User: The target is a zinc finger Ogr/Delta-type domain-containing protein from Halobacteria.

Target sequence: MITFKKHDTATCPDCGALLVYGTKEEASSWKVYYECNERCGWEQMTGRVPLSAVDHRDDVDDRAREMGDQWAGP

Starting binder: NPLKKKIKKEIFKIENKFYDMVDEIIKNGGSLSFLSKSIVEAFAKYAEEGLKNPSEEALEKLEKIHEELIKLKKLQ

Structure prediction before any mutation:
Amino acid sequence: MITFKKHDTATCPDCGALLVYGTKEEASSWKVYYECNERCGWEQMTGRVPLSAVDHRDDVDDRAREMGDQWAGP
Amino acid sequence: NPLKKKIKKEIFKIENKFYDMVDEIIKNGGSLSFLSKSIVEAFAKYAEEGLKNPSEEALEKLEKIHEELIKLKKLQ
């Protein structure tokens, strides 16, 4: 089950709404999904956090927020 | 820096492709072989370094490591 969280700073490149992201643990990594909070039609992007980079669950959220900033518009 | 942002986006894209393949290997075989595990560890190391210092060289390294996993998958 994926629970989406608000991104603190990253905004949708199409409409400017804040992004939300969800995380899901997979066999070798955490998969990160991004969506526009307003569901404007922006294509969901994905990222990965390798299990070797995660000492604590909060590390996944920190990496997901950093990655979200790279997908965000100006 | 728009160039660094562009390179980081490419690193994230190849990272996603790489781990999709790793997950597929695990799903079909139930575990990674020792050799595939070494490649996954190398990828994770160079991806982390490349995200901190984005460059075309960092991206090329990740692409080559991804190709090595493709080769090993074909041997299995």
């Amino acid at each position: 089950m994926i629970t989406f969280k608000k991104h603190d700073t990253a905004t949708c490149p199409d409409c400017g709404a804040l992004l939300v992201y969800g995380t899901k643990e997979e066999a070798s990594s955490w998969k990160v999904y991004y969506e526009c909070n307003e569901r404007c039609g922006w294509e969901q992007m994905t990222g990965r956090v390798p299990l070797s980079a995660v000492d604590h669950r909060d590390d996944v959220d920190d990496r997901a927020r950093e990655m979200g900033d790279q997908w965000a518009g100006p | 820096n728009p160039l660094k942002k562009k390179i980081k986006k490419e690193i994230f894209k190849i990272e996603n492709k790489f781990y999709d393949m790793v997950d597929e290997i695990i799903k079909n075989g139930g575990s990674l072989s020792f050799l595939s595990k070494s490649i996954v560890e190398a990828f994770a190391k160079y991806a982390e370094e490349g995200l901190k210092n984005p460059s075309e060289e960092a991206l090329e390294k990740l692409e080559k490591i991804h190709e090595e996993l493709i080769k090993l998958k074909k041997l299995q």

All structures and outcomes here are computed predictions, untested by experiment. What do the binder changes K9→M, N16→Q and A44→W do?

Model: Predicted affinity decreases. Originally, K9 rests on target W71, N16 hydrogen-bonds to target T46 and R48, and A44 grazes target P50 and S52. The variant cannot be placed reliably, so its contacts are unknown.

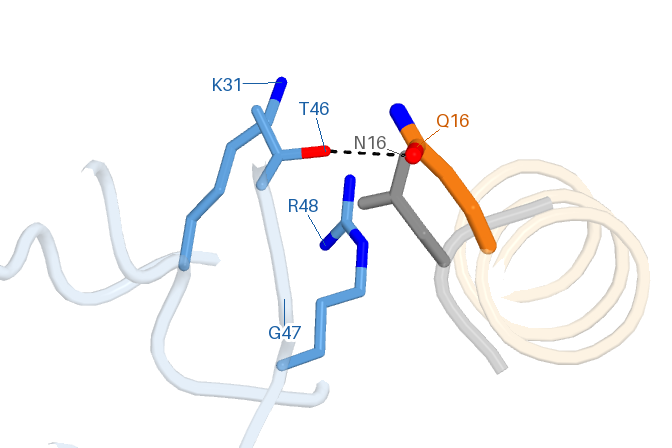
N16→Q near target T46 and R48, with the old side chain gray, the new one orange and target residues blue. In every panel, a dashed line is a polar contact in that particular model; only those that persist from model to model count as bonds in the text.

User: What about P2→L and E15→Q?

Model: They give a predicted gain and become the baseline. Q15 lies against target R48, as E15 did, and adds a hydrogen bond to its backbone, plausibly because an amide can donate one. Position 2 has no lasting contact, though its contribution cannot be separated.

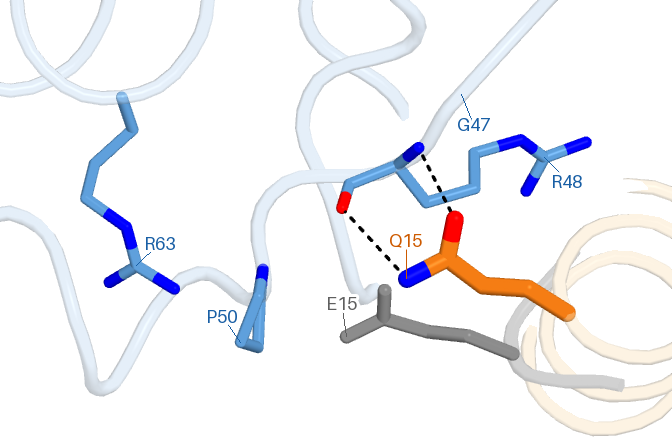
E15→Q beside target G47, R48 and P50.

User: And K8→V, F12→M and L51→K?

Model: Predicted affinity is higher, so all three stay. L51 only brushed target Q70, whereas K51 hydrogen-bonds to target R48's backbone. V8 still touches target Q70, without lysine's hydrogen bond, and flexible, nonpolar M12 keeps target M67 and W71. The binder also shifts, further blurring the credit.

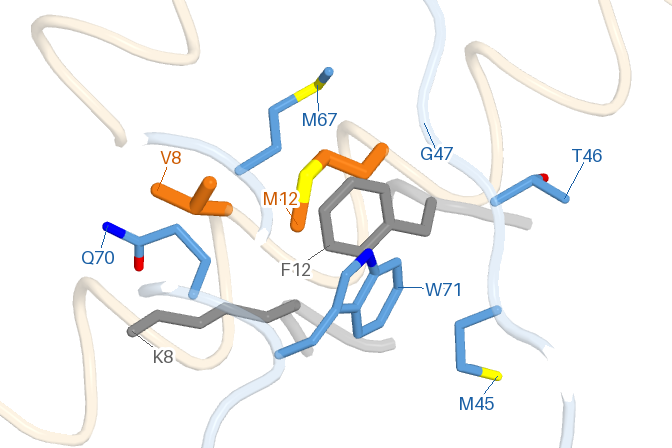
F12→M and K8→V near target M67, Q70 and W71.

User: How do K5→A and D23→I fare?

Model: The predicted loss is large, with no dependable placement. Alanine cannot reproduce K5's hydrogen bonds to the target backbone at D69 and A72, nor isoleucine D23's salt bridge with target R48. Either could matter.

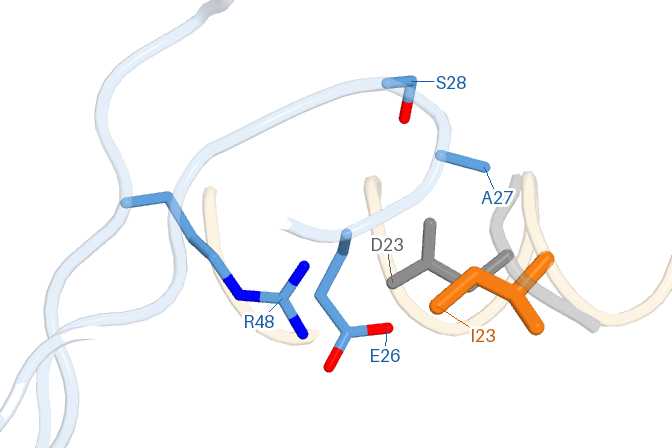
D23→I overlaid on the earlier pose, near target E26, S28 and R48.

User: What does I26→L do?

Model: Predicted affinity increases greatly, making this the baseline. Both side chains touch target A27, but leucine branches farther from the backbone and may suit the helix better. Elsewhere, binder K5 and V8 settle against target W71, and K5's hydrogen bond moves from target A72 to G73.

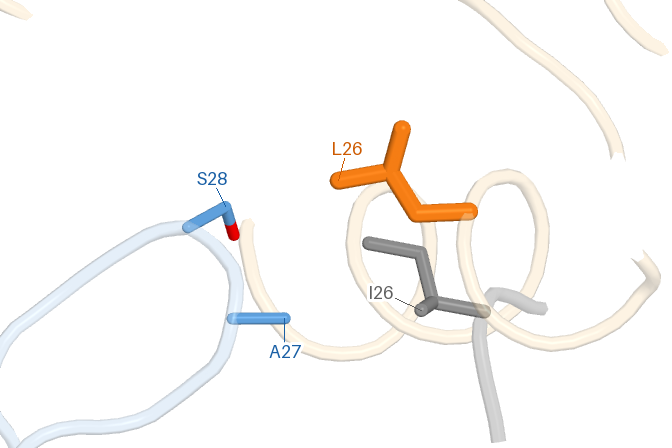
I26→L beside target A27 and S28.

User: What about V8→K, F43→Y and K51→L?

Model: Predicted affinity is much lower. K8 gains a hydrogen bond to target Q70's backbone, but L51 gives up the one to target R48, and positions 12 and 51 both lose target M67. Those losses may outweigh the new bond. Position 43 stays off the interface.

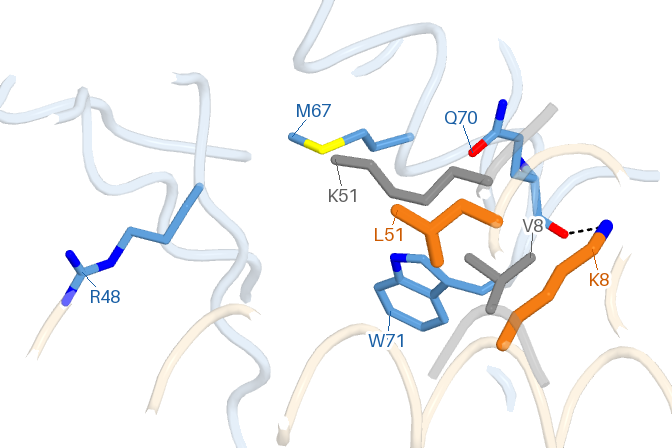
V8→K and K51→L with target R48, M67, Q70 and W71.

User: And V22→A?

Model: It brings a large predicted loss. Valine rests on target S28, which the shorter alanine hardly reaches. Binder K5 and V8 also leave target W71, so the cause need not be local.

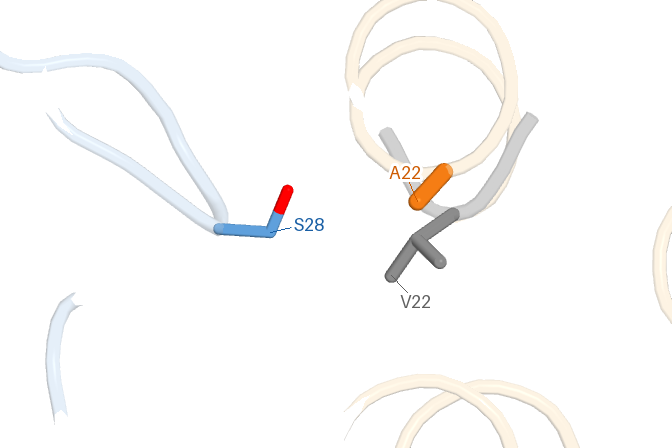
V22→A next to target S28.

User: What happens with L75→A?

Model: Predicted affinity decreases sharply. Neither residue, in the binder's third helix, keeps contact with the target. K5 and V8 again lose target W71, suggesting an indirect effect.

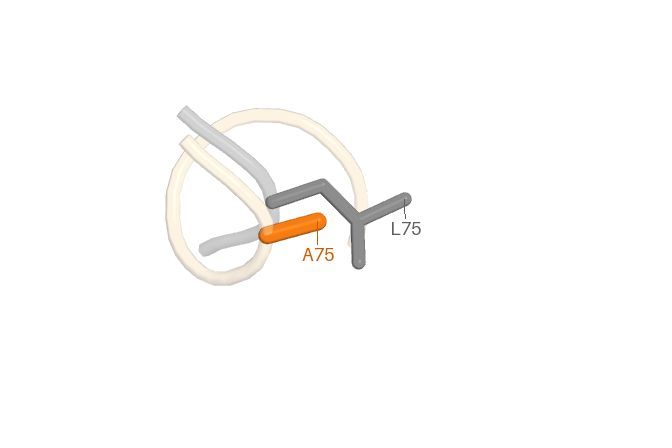
L75→A with the old binder overlaid on the new pose and no target residue nearby.

User: How about M12→F, E48→H and K51→I?

Model: Together they cause a large predicted loss. F12 additionally reaches target Y34 and G47, and H48 trades target P50 for R63 and E66. However, I51 lacks the hydrogen bond to target R48, and binder N16 loses one to target T46. Wider contact apparently does not compensate.

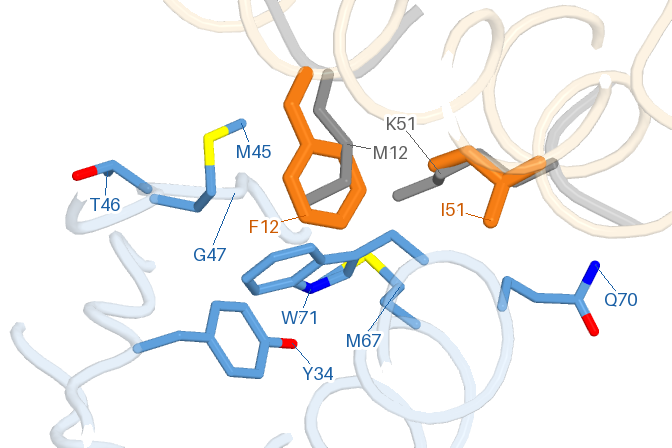
M12→F and K51→I among target Y34, M45, M67 and W71.

User: And F34→P?

Model: Predicted affinity is far lower. Neither residue engages the target, but proline lacks a backbone amide hydrogen and may disturb the binder's second helix. Here too, K5 and V8 lose target W71.

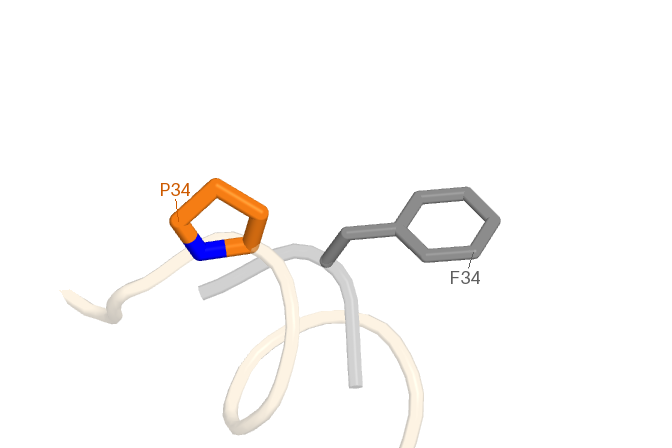
F34→P, with no target residue nearby.

User: What do S38→K and Y46→E do?

Model: Predicted affinity is about the same, and the baseline stands. Both positions lie in the binder's second helix, without persistent target contacts before or after.

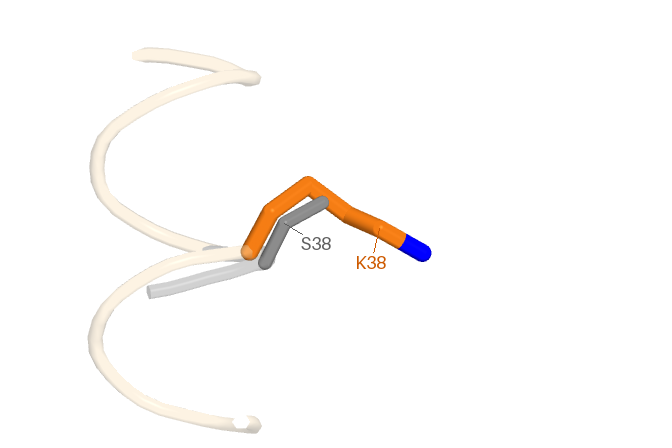
S38→K, with no target residue close enough to show.

User: What about M12→L and N16→T?

Model: The result is a predicted loss. L12 retains methionine's partners and adds target G47. T16 keeps a hydrogen bond to target T46 but loses those to that residue's backbone and to target R48, perhaps because threonine is too short to bridge them.

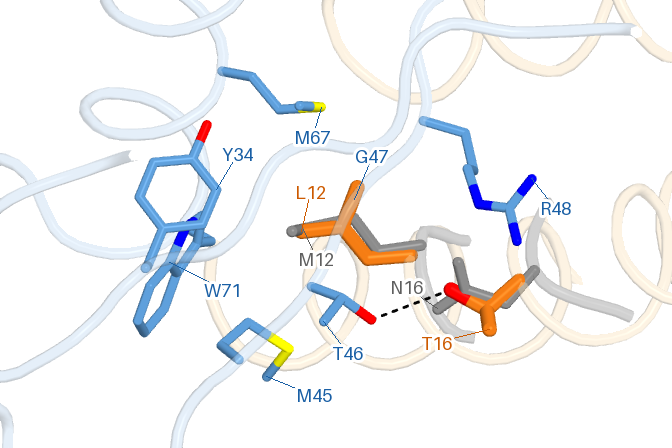
M12→L and N16→T near target T46, R48, M67 and W71.

User: And S38→K alone?

Model: Predicted affinity decreases greatly. Position 38 remains off the interface, yet binder K5 and V8 lose target W71. The contacts do not explain why this change is tolerated alongside Y46→E.

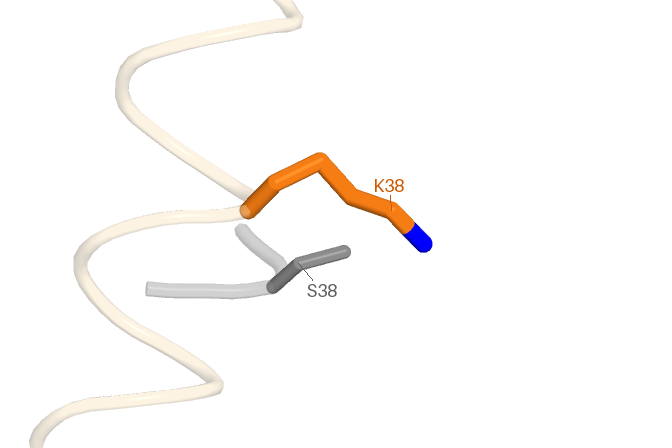
S38→K, with no target residue in range.

User: How do L26→I, L35→E and E60→K fare?

Model: Predicted affinity increases, and all three enter the baseline. L26 lay against target A27, whereas I26 only skims target S28, and positions 35 and 60 stay clear of the target. The new charges might favor the binder's own fold, but the contacts offer no explanation.

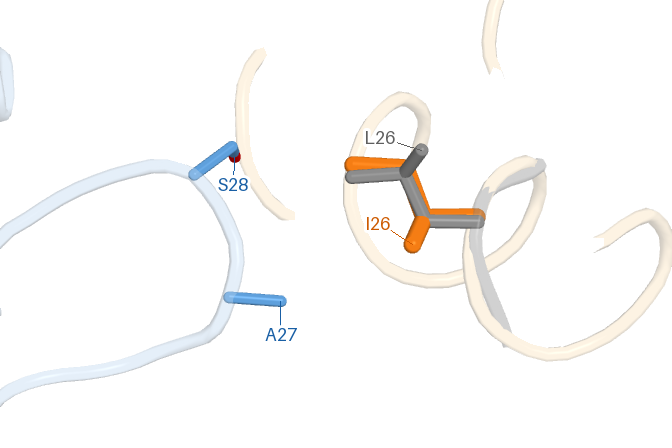
L26→I beside target A27 and S28.

User: What does K51→N do?

Model: Predicted affinity is lower. N51 still hydrogen-bonds to target R48's backbone and adds a backbone hydrogen bond with target Q70, but loses target M67, suggesting that lysine's long carbon chain is useful. Binder Q15 also loses its bond to target R48.

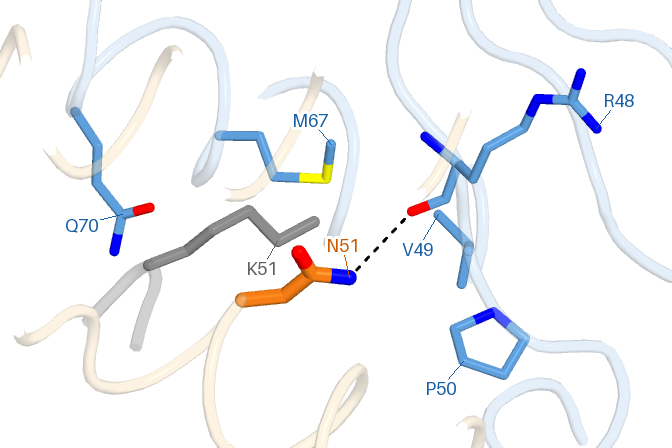
K51→N near target R48, M67 and Q70.

User: And K5→H, A44→M and K51→N together?

Model: There is a large predicted loss. H5 keeps target W71 but not the hydrogen bond to target G73, while M44 extends from target P50 to S28 and S52. N51 touches target M67 here, so that contact cannot be the whole story. Q15's bond to target R48 again disappears.

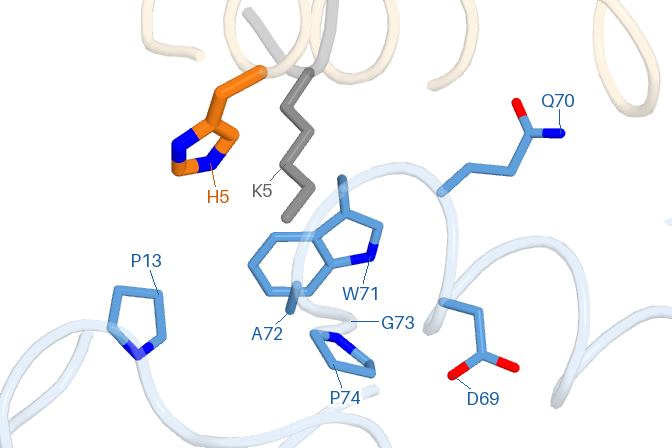
K5→H beside target W71 and G73.

User: What about E10→K, V22→A and L75→A?

Model: Predicted affinity is essentially unchanged, so the baseline stays. Positions 10 and 75 remain off the interface. A22 nearly loses target S28, while binder Y19 gains a backbone hydrogen bond there and I26 meets target A27. Each alanine was costly on the earlier baseline, so their effects seem to depend on context.

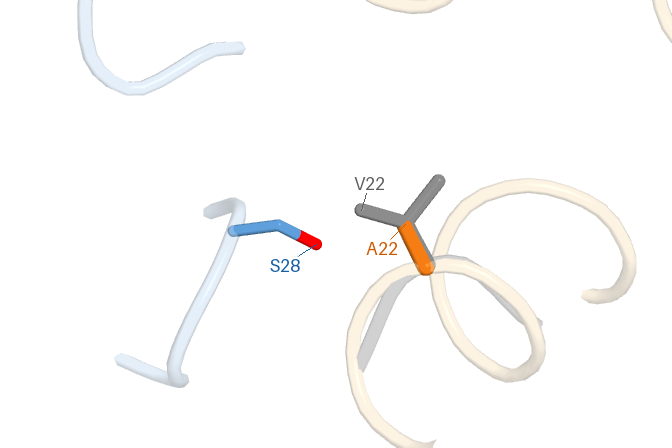
V22→A beside target S28.

User: How about V8→I, Y46→E and K74→A?

Model: Predicted affinity is much lower. I8 touches target Q70 and W71 as valine did, and the other two positions make no lasting contact. However, binder M12 loses target M67 and Q15 parts from target R48, which may account for the drop.

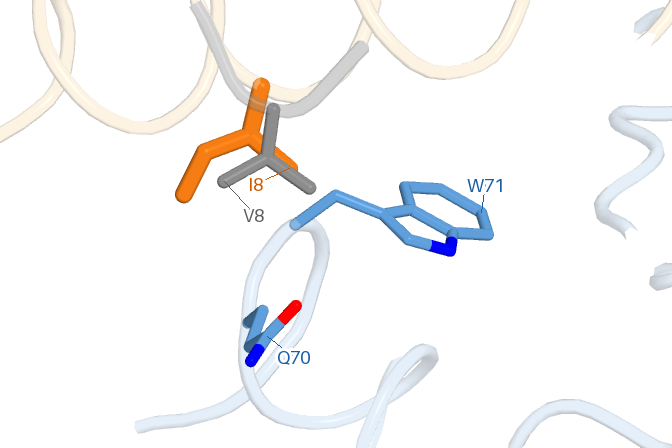
V8→I against target Q70 and W71.

User: And M12→I, D23→S and E48→V?

Model: They produce a large predicted loss. I12 keeps methionine's partners, but S23 lacks aspartate's hydrogen bonds to target S28, and V48 swaps target P50 for R63. Binder Q15 and K51 both lose their bonds to target R48's backbone, so weakened polar anchoring is a plausible cause.

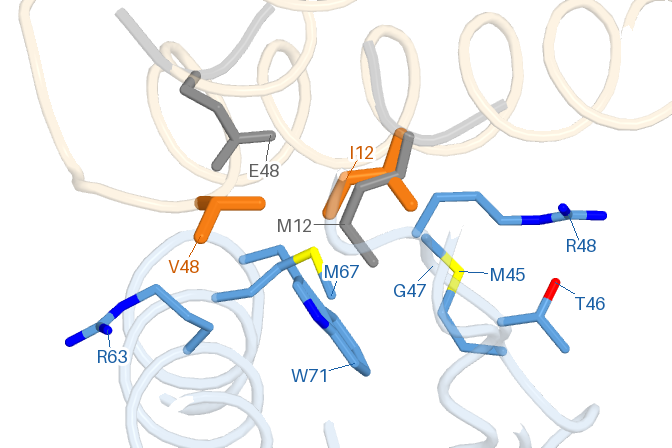
M12→I and E48→V near target M45, R63, M67 and W71.

User: Which design is best overall?

Model: It is the baseline established by L26→I, L35→E and E60→K, with far higher predicted affinity than the start. It carries P2→L, K8→V, F12→M, E15→Q, L35→E, L51→K and E60→K, with position 26 back to isoleucine.

Final binder: NLLKKKIVKEIMKIQNKFYDMVDEIIKNGGSLSFESKSIVEAFAKYAEEGKKNPSEEALKKLEKIHEELIKLKKLQ

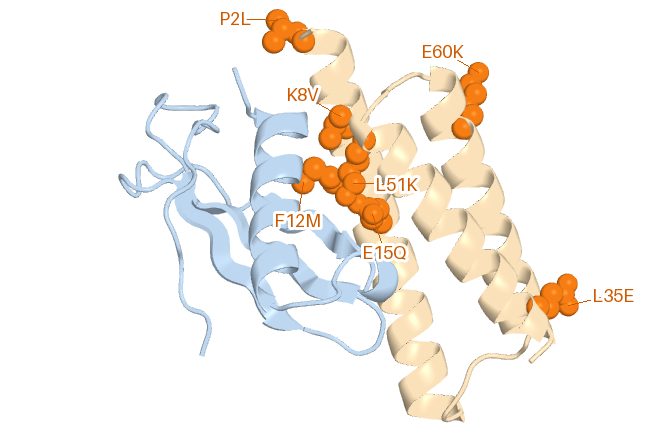
The final complex, with the target pale blue, the binder pale orange and side chains that differ from the start as orange spheres.

User: What does this target want from a binder?

Model: The predictions favor nonpolar cover for target M45, M67 and W71, supplied by binder V8, M12 and the carbon chains of K5 and K9. They also favor hydrogen-bond donors facing the target's backbone: K5 to target G73, N16 to target T46, and Q15 and K51 to target R48. Aromatic Y19 and acidic D20 engage that same arginine, D23 hydrogen-bonds to target S28, and A44 and E48 rest on target P50.

They disfavor shortening K51 or placing proline at 34. Variants replacing K5, M12, N16 or D23 also lose predicted affinity, though always alongside other changes. Extra contact from bulkier residues is no guarantee of a predicted gain, and positions away from the interface cannot be assumed free to change.